# Mutating a minibinder against a DUF306 domain-containing protein

The target was a DUF306 domain-containing protein from Rhodospirillales, or possibly one domain of it.

Target sequence: MLTVKSTTLSSFAMASALLLAACNTTSKSEHPEMVSNWSAITGKNWQLSMVVDGNETLAPMSPVLASANFTADSKVVGSTGCNRYFGTYEENDGKLKLSPLGATQMMCVEDAMAIENAFNNAMEKVSDWQLAKDALVLSDTNGKPIMEFVPITP

Starting binder sequence: MTKEEIIEIIKSFKTKEEAAEFMKEALEDENIPFEDLESFLKVIMAIGMSDKSGKKMLELGKEDPEFMRKWLLDQADDENVPQGLKDLINQ

Every structure and outcome here was predicted, and none was measured.

## Round 1: T15N, P33S, K56A

With T15N, P33S and K56A, the binder far outperformed the starting design in silico and became the parent sequence. In helix 4, Lys56 had touched target Phe86 and hydrogen-bonded to the backbone of target Pro100. Ala56 lost that bond but nestled against target Phe86 and Leu101, suggesting that a small nonpolar side chain suited this hydrophobic spot. Binder Asp74 gained a salt bridge with target Arg84, while some packing elsewhere lapsed. The loop mutations lay outside the interface, but their contribution could not be excluded.

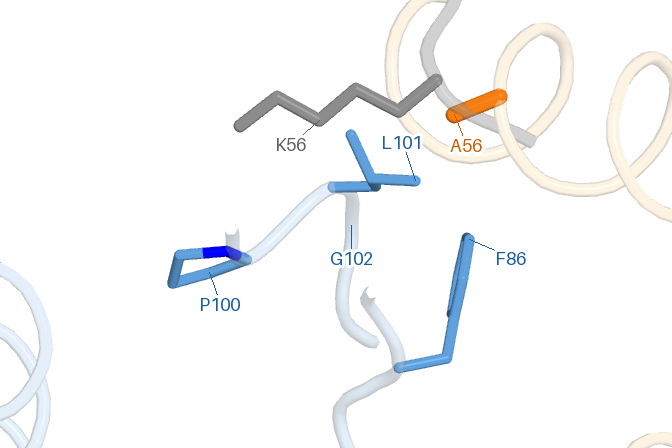
K56A, with the old side chain gray, the new one orange, and target Phe86, Pro100, Leu101 and Gly102 blue. The close-ups each come from a single predicted structure, whose polar contacts are dashed; the text goes by what most predictions agree on, which may be fewer bonds.

## Round 2: M49T, D74E

M49T and D74E weakened the modelled interaction and were dropped. The binder's loop residue Met49 had rested on target Phe86, which the shorter threonine did not reach. In helix 5, Glu74 kept the negative charge but lost the salt bridge with target Arg84. Either loss could have been responsible.

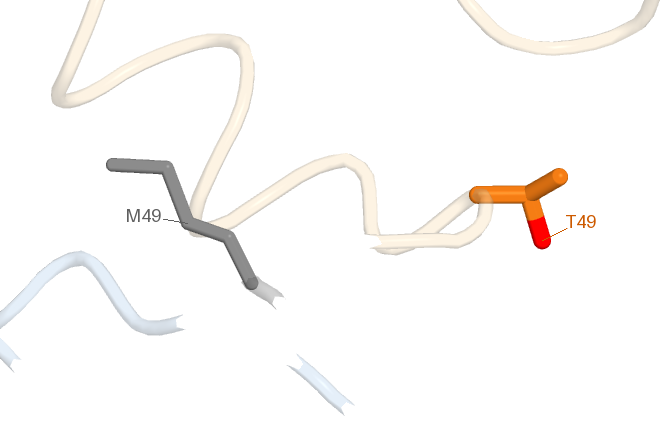
M49T, with the old binder superimposed on the new pose.

## Round 3: E21A, A46E

The variant carrying E21A and A46E ranked better and became the parent sequence. Neither position, in helices 2 and 3 respectively, engaged the target consistently before or after, so the contacts left the gain unexplained.

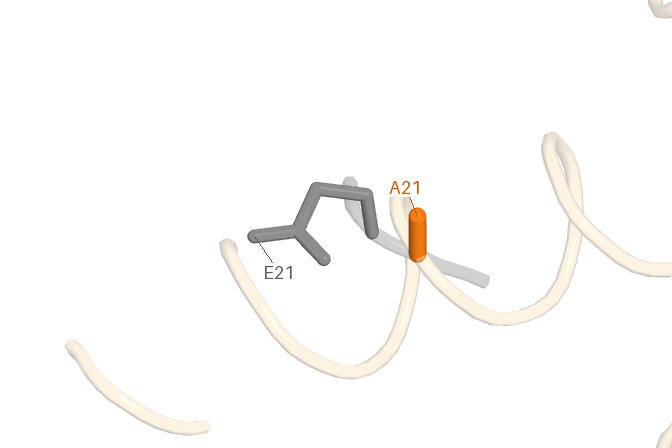
E21A, with no target residue near enough to draw.

## Round 4: M49A, W71F, Q75N

Together, M49A, W71F and Q75N were predicted to be highly damaging and were discarded. Ala49 lost methionine's contacts with target Phe86 and Thr104. In helix 5, Phe71 still touched the target but, lacking tryptophan's ring NH, lost the hydrogen bond to the backbone of target Tyr85. Binder Asn75 stayed against target Arg84. The binder also shifted, and its Gly48 lost a backbone hydrogen bond with target Gln105.

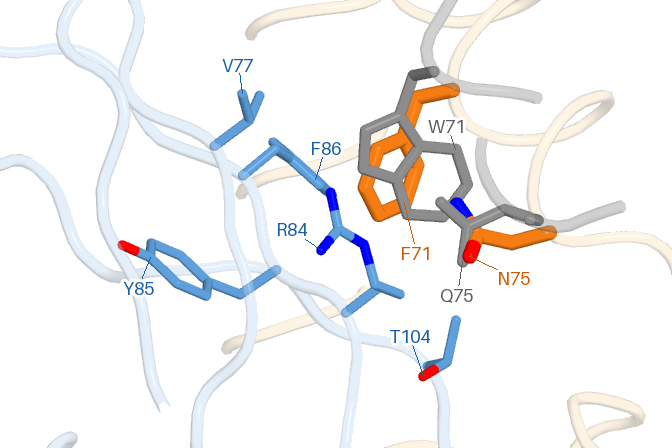
W71F and Q75N beside target Val77, Arg84, Tyr85, Phe86 and Thr104.

## Round 5: S53P, A56N

S53P with A56N ranked far worse, leaving the parent sequence in place. Binder Ser53 had touched target Gly102 and hydrogen-bonded to the backbone of target Ala103. Proline removed the hydroxyl and may have distorted helix 4, while Asn56 put a polar amide at a hydrophobic contact. Both explanations were tentative, since the variant could not be placed reliably.

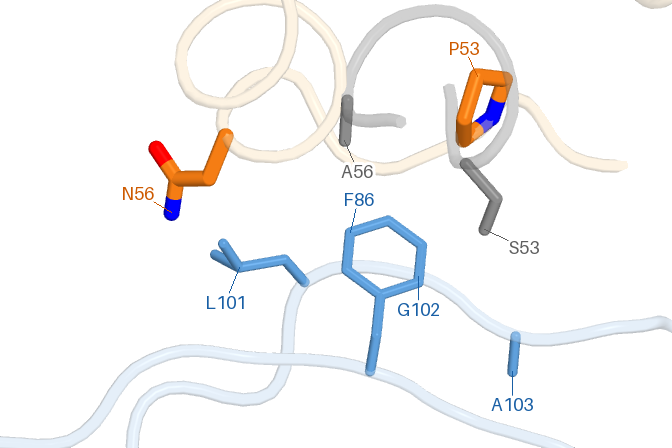
S53P and A56N near target Phe86, Leu101, Gly102 and Ala103.

## Round 6: M49R, A56L, Q75E, D78E

By the model, M49R, A56L, Q75E and D78E made binding much less likely, and none was kept. The resulting pose was uncertain. Binder Met49 and Ala56 had both met target Phe86, where added charge or bulk may have fitted poorly. Binder Gln75 and Asp78 had lain against target Arg84.

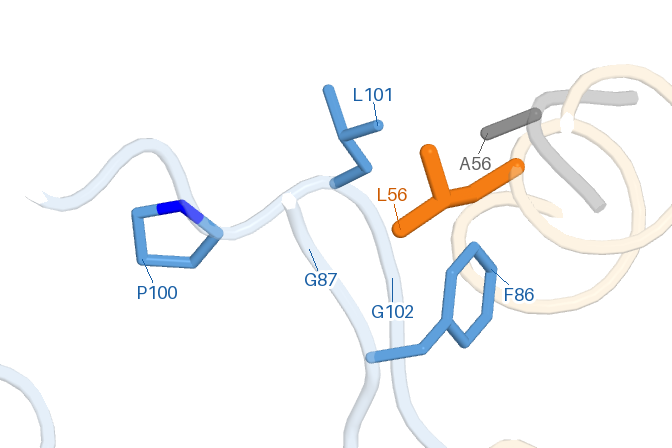
A56L overlaid on the parent's pose, near target Phe86, Pro100 and Leu101.

## Round 7: I7K, E35D, D77G, P82K

The mutations I7K, E35D, D77G and P82K were predicted to be advantageous and entered the parent sequence. These sites, in helices 1, 3, 5 and 6, formed no persistent target contacts in either design. Binder Trp71 stopped touching target Thr104, which offered no clear reason for the improvement.

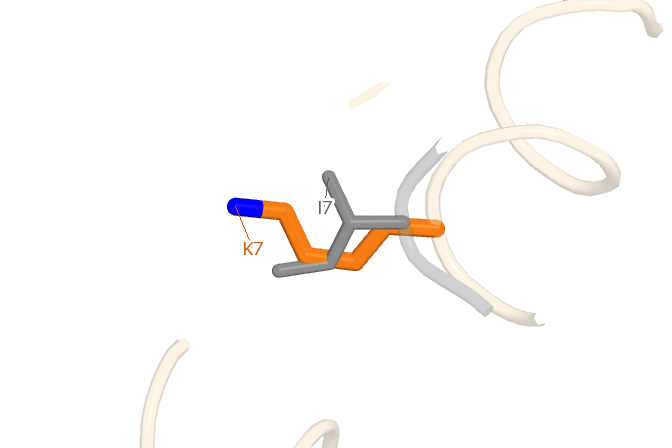
I7K, with no target residue within drawing range.

## Round 8: G48S, D64R, W71L, D74E

Combining G48S, D64R, W71L and D74E greatly weakened the modelled interaction, so the parent sequence stood. No dependable pose emerged. The binder's loop residue Asp64 had sat near the like-charged target Asp73 but formed a salt bridge with target Lys75, so arginine may have traded one repulsion for another. Leu71 also lacked the donor that had bonded to target Tyr85.

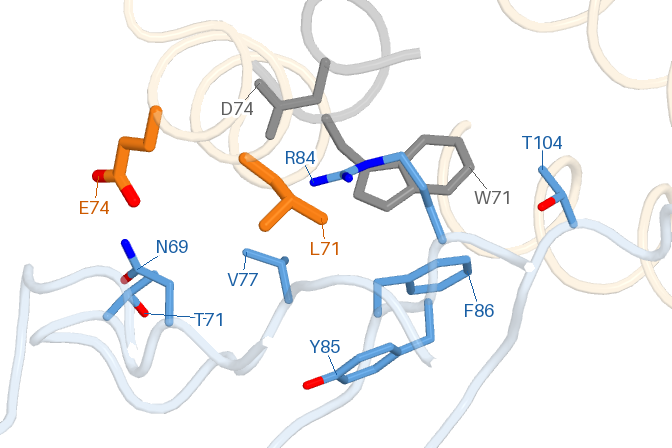
W71L and D74E overlaid on the parent's pose, near target Val77, Arg84, Tyr85 and Phe86.

## Round 9: F67E, D74N, Q75E

The F67E, D74N and Q75E variant underperformed badly in silico and was set aside. In helix 5, Phe67 had covered target Lys75, Val77 and Phe86, whereas glutamate retained only Lys75. Binder Leu60 also left target Phe86 and Leu101. The salt bridge with target Arg84 passed from binder position 74 to Glu75, which apparently could not offset the lost hydrophobic packing.

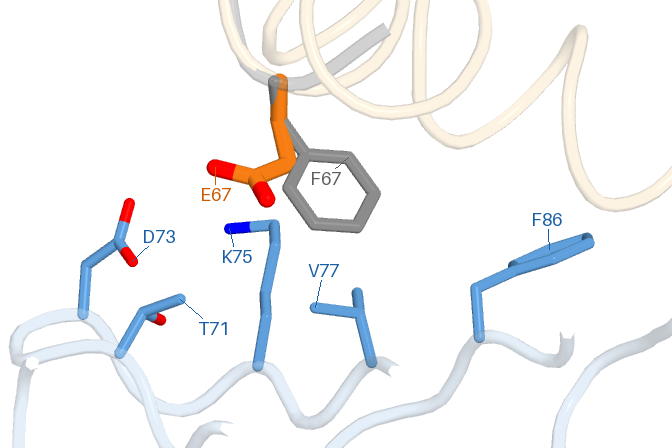
F67E beside target Asp73, Lys75, Val77 and Phe86.

## Round 10: L60F, D64P, N80H

L60F, D64P and N80H ranked far below the parent sequence and went no further. The model found no convincing placement. In helix 4, phenylalanine may have been too bulky for Leu60's site against target Phe86 and Leu101, while Pro64 removed the charge that had paired with target Lys75. In helix 6, Asn80 had touched target Met106 and hydrogen-bonded to the backbone of target Cys82, an arrangement histidine might not have matched.

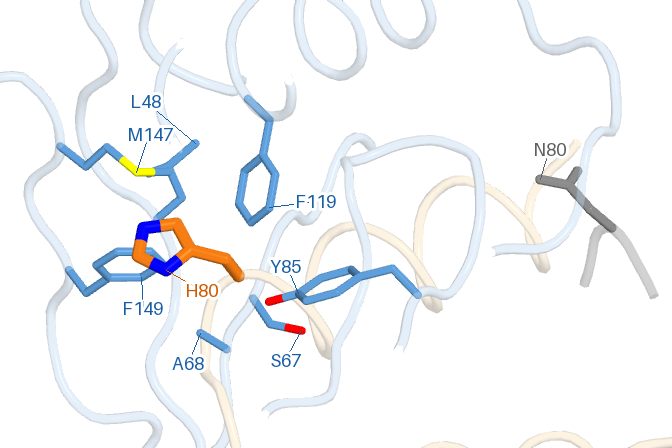
N80H overlaid on the parent's pose, with target residues including Ser67, Ala68, Tyr85 and Phe119.

## Round 11: I44Q, M57L

After I44Q and M57L, the design was less likely to bind, by the model, and was not retained. Position 44 in helix 3 only grazed the target with either residue. In helix 4, Leu57 preserved methionine's contact with target Phe86. Binder Met49 lost target Thr104, while binder Trp71 gained packing with target Arg84 and Tyr85, so the contacts gave no clear explanation.

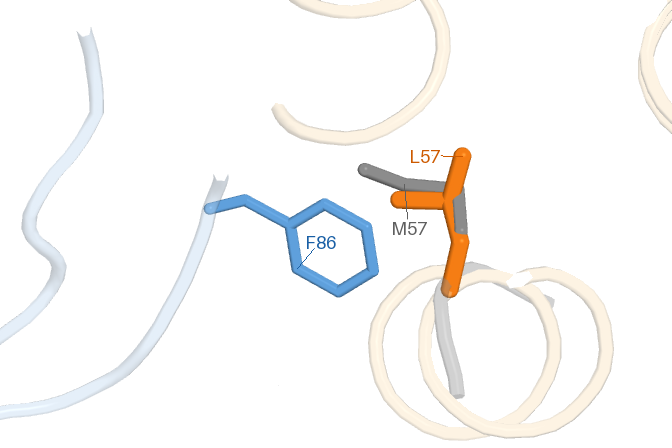
M57L next to target Phe86.

## Round 12: I44E, M49L

I44E and M49L were predicted to be severely damaging, and the parent sequence stayed unchanged. Neither new residue maintained contact with the target. The pose moved, breaking the backbone bond between binder Gly48 and target Gln105 and pulling binder Ala56 and Leu60 off target Leu101. The resemblance to round 4 suggested that methionine's long, flexible side chain helped seat the loop.

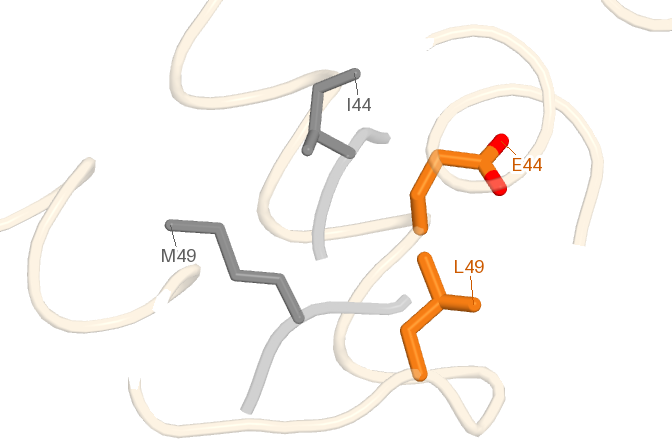
M49L and I44E, with the old binder superimposed on the new pose.

## Round 13: G48F, W71F

With G48F and W71F, the modelled interaction became much weaker, and both were dropped. Binder Phe48 kept the backbone bond with target Gln105 and added contacts with target Thr104 and Met106. Binder Phe71 remained against target Val77 and Phe86 but again lost the bond to target Tyr85. That loss was a plausible cause, as was replacing a flexible loop glycine.

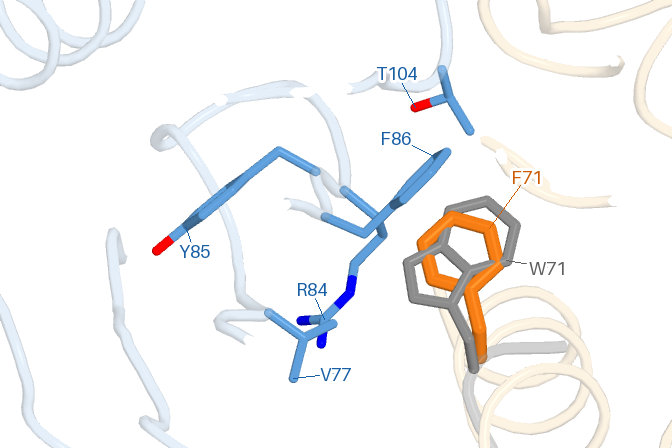
W71F among target Val77, Arg84, Tyr85, Phe86 and Thr104.

## Round 14: S50A, S53M, M57A, F67I

The combination of S50A, S53M, M57A and F67I ranked far worse and was rejected. Its position on the target was unresolved. Binder Ser50 had merely brushed target Gln105, but S53M removed the hydroxyl near target Ala103. The smaller Ala57 and Ile67 probably covered target Phe86 less well.

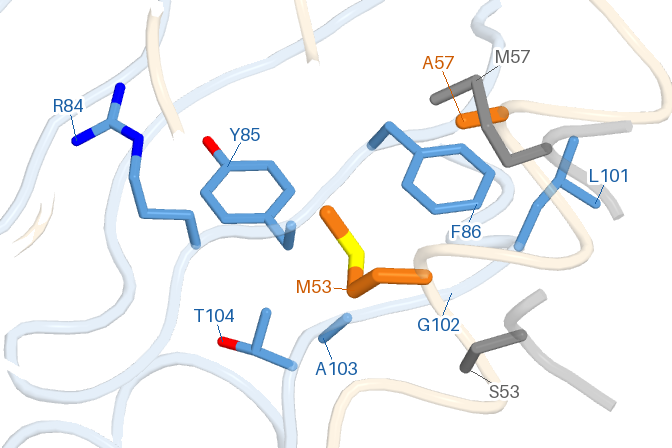
S53M and M57A overlaid on the parent's pose, near target Phe86, Gly102 and Ala103.

## Round 15: G48L, M57W, W71F

In silico, G48L, M57W and W71F heavily underperformed the parent sequence, which was retained. Without a trustworthy pose, the causes could only be inferred. Binder Trp57 may have crowded target Phe86, Leu48 may have constrained the loop, and Phe71 could not supply tryptophan's hydrogen bond.

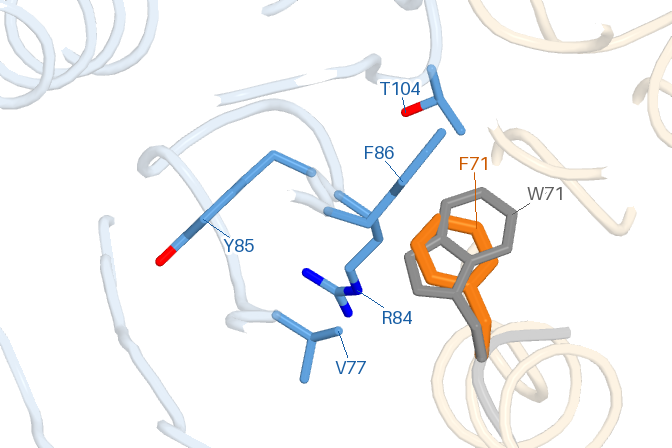
W71F with target Val77, Arg84, Tyr85, Phe86 and Thr104.

## Round 16: G48H, L60M, W71A, Q75D

G48H, L60M, W71A and Q75D left the design far less likely to bind, by the model, and were not adopted. The complex could not be modelled with confidence. Ala71 removed the whole ring that had spanned target Val77 and Phe86, a probable cost, although the other mutations also altered interface residues.

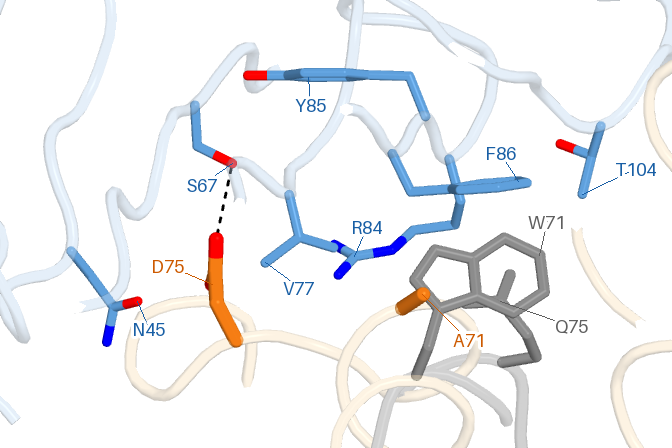
W71A and Q75D near target Val77, Arg84, Tyr85 and Phe86.

## The final design and what the predictions favored

The round 7 design was the best overall, ranking far better than the start with a confidently predicted interface. It carried I7K, T15N, E21A, P33S, E35D, A46E, K56A, D77G and P82K.

Final binder sequence: MTKEEIKEIIKSFKNKEEAAAFMKEALEDENISFDDLESFLKVIMEIGMSDKSGKAMLELGKEDPEFMRKWLLDQAGDENVKQGLKDLINQ

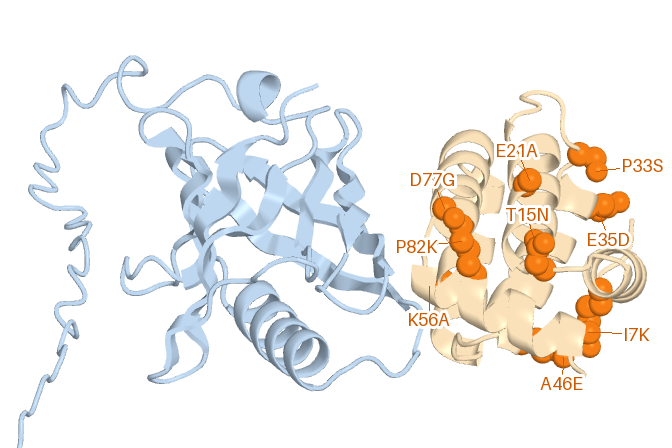
The final complex, with the target pale blue, the binder pale orange, and side chains that differ from the start as orange spheres.

The predictions favored a close-fitting hydrophobic cover over the target's strand residues Phe86, Val77 and Leu101. The binder supplied it with flexible methionines at 49 and 57, a small alanine at 56, leucine at 60 and aromatic rings at 67 and 71. Tryptophan appeared to suit position 71 because it combined packing with a hydrogen bond to the backbone of target Tyr85.

Around that patch, the favored design hydrogen-bonded to the target backbone through binder Gly48, Ser53 and Asn80. Binder aspartates at 64 and 74 paired with target Lys75 and Arg84, respectively, and binder Gln75 and Asp78 also rested against that arginine.

The predictions disfavored variants that put charge or extra bulk into the hydrophobic patch, trimmed its large side chains, or removed its surrounding hydrogen bonds. Apart from K56A, every retained mutation lay outside the interface. Because mutations always came in groups, each positional preference remained an inference.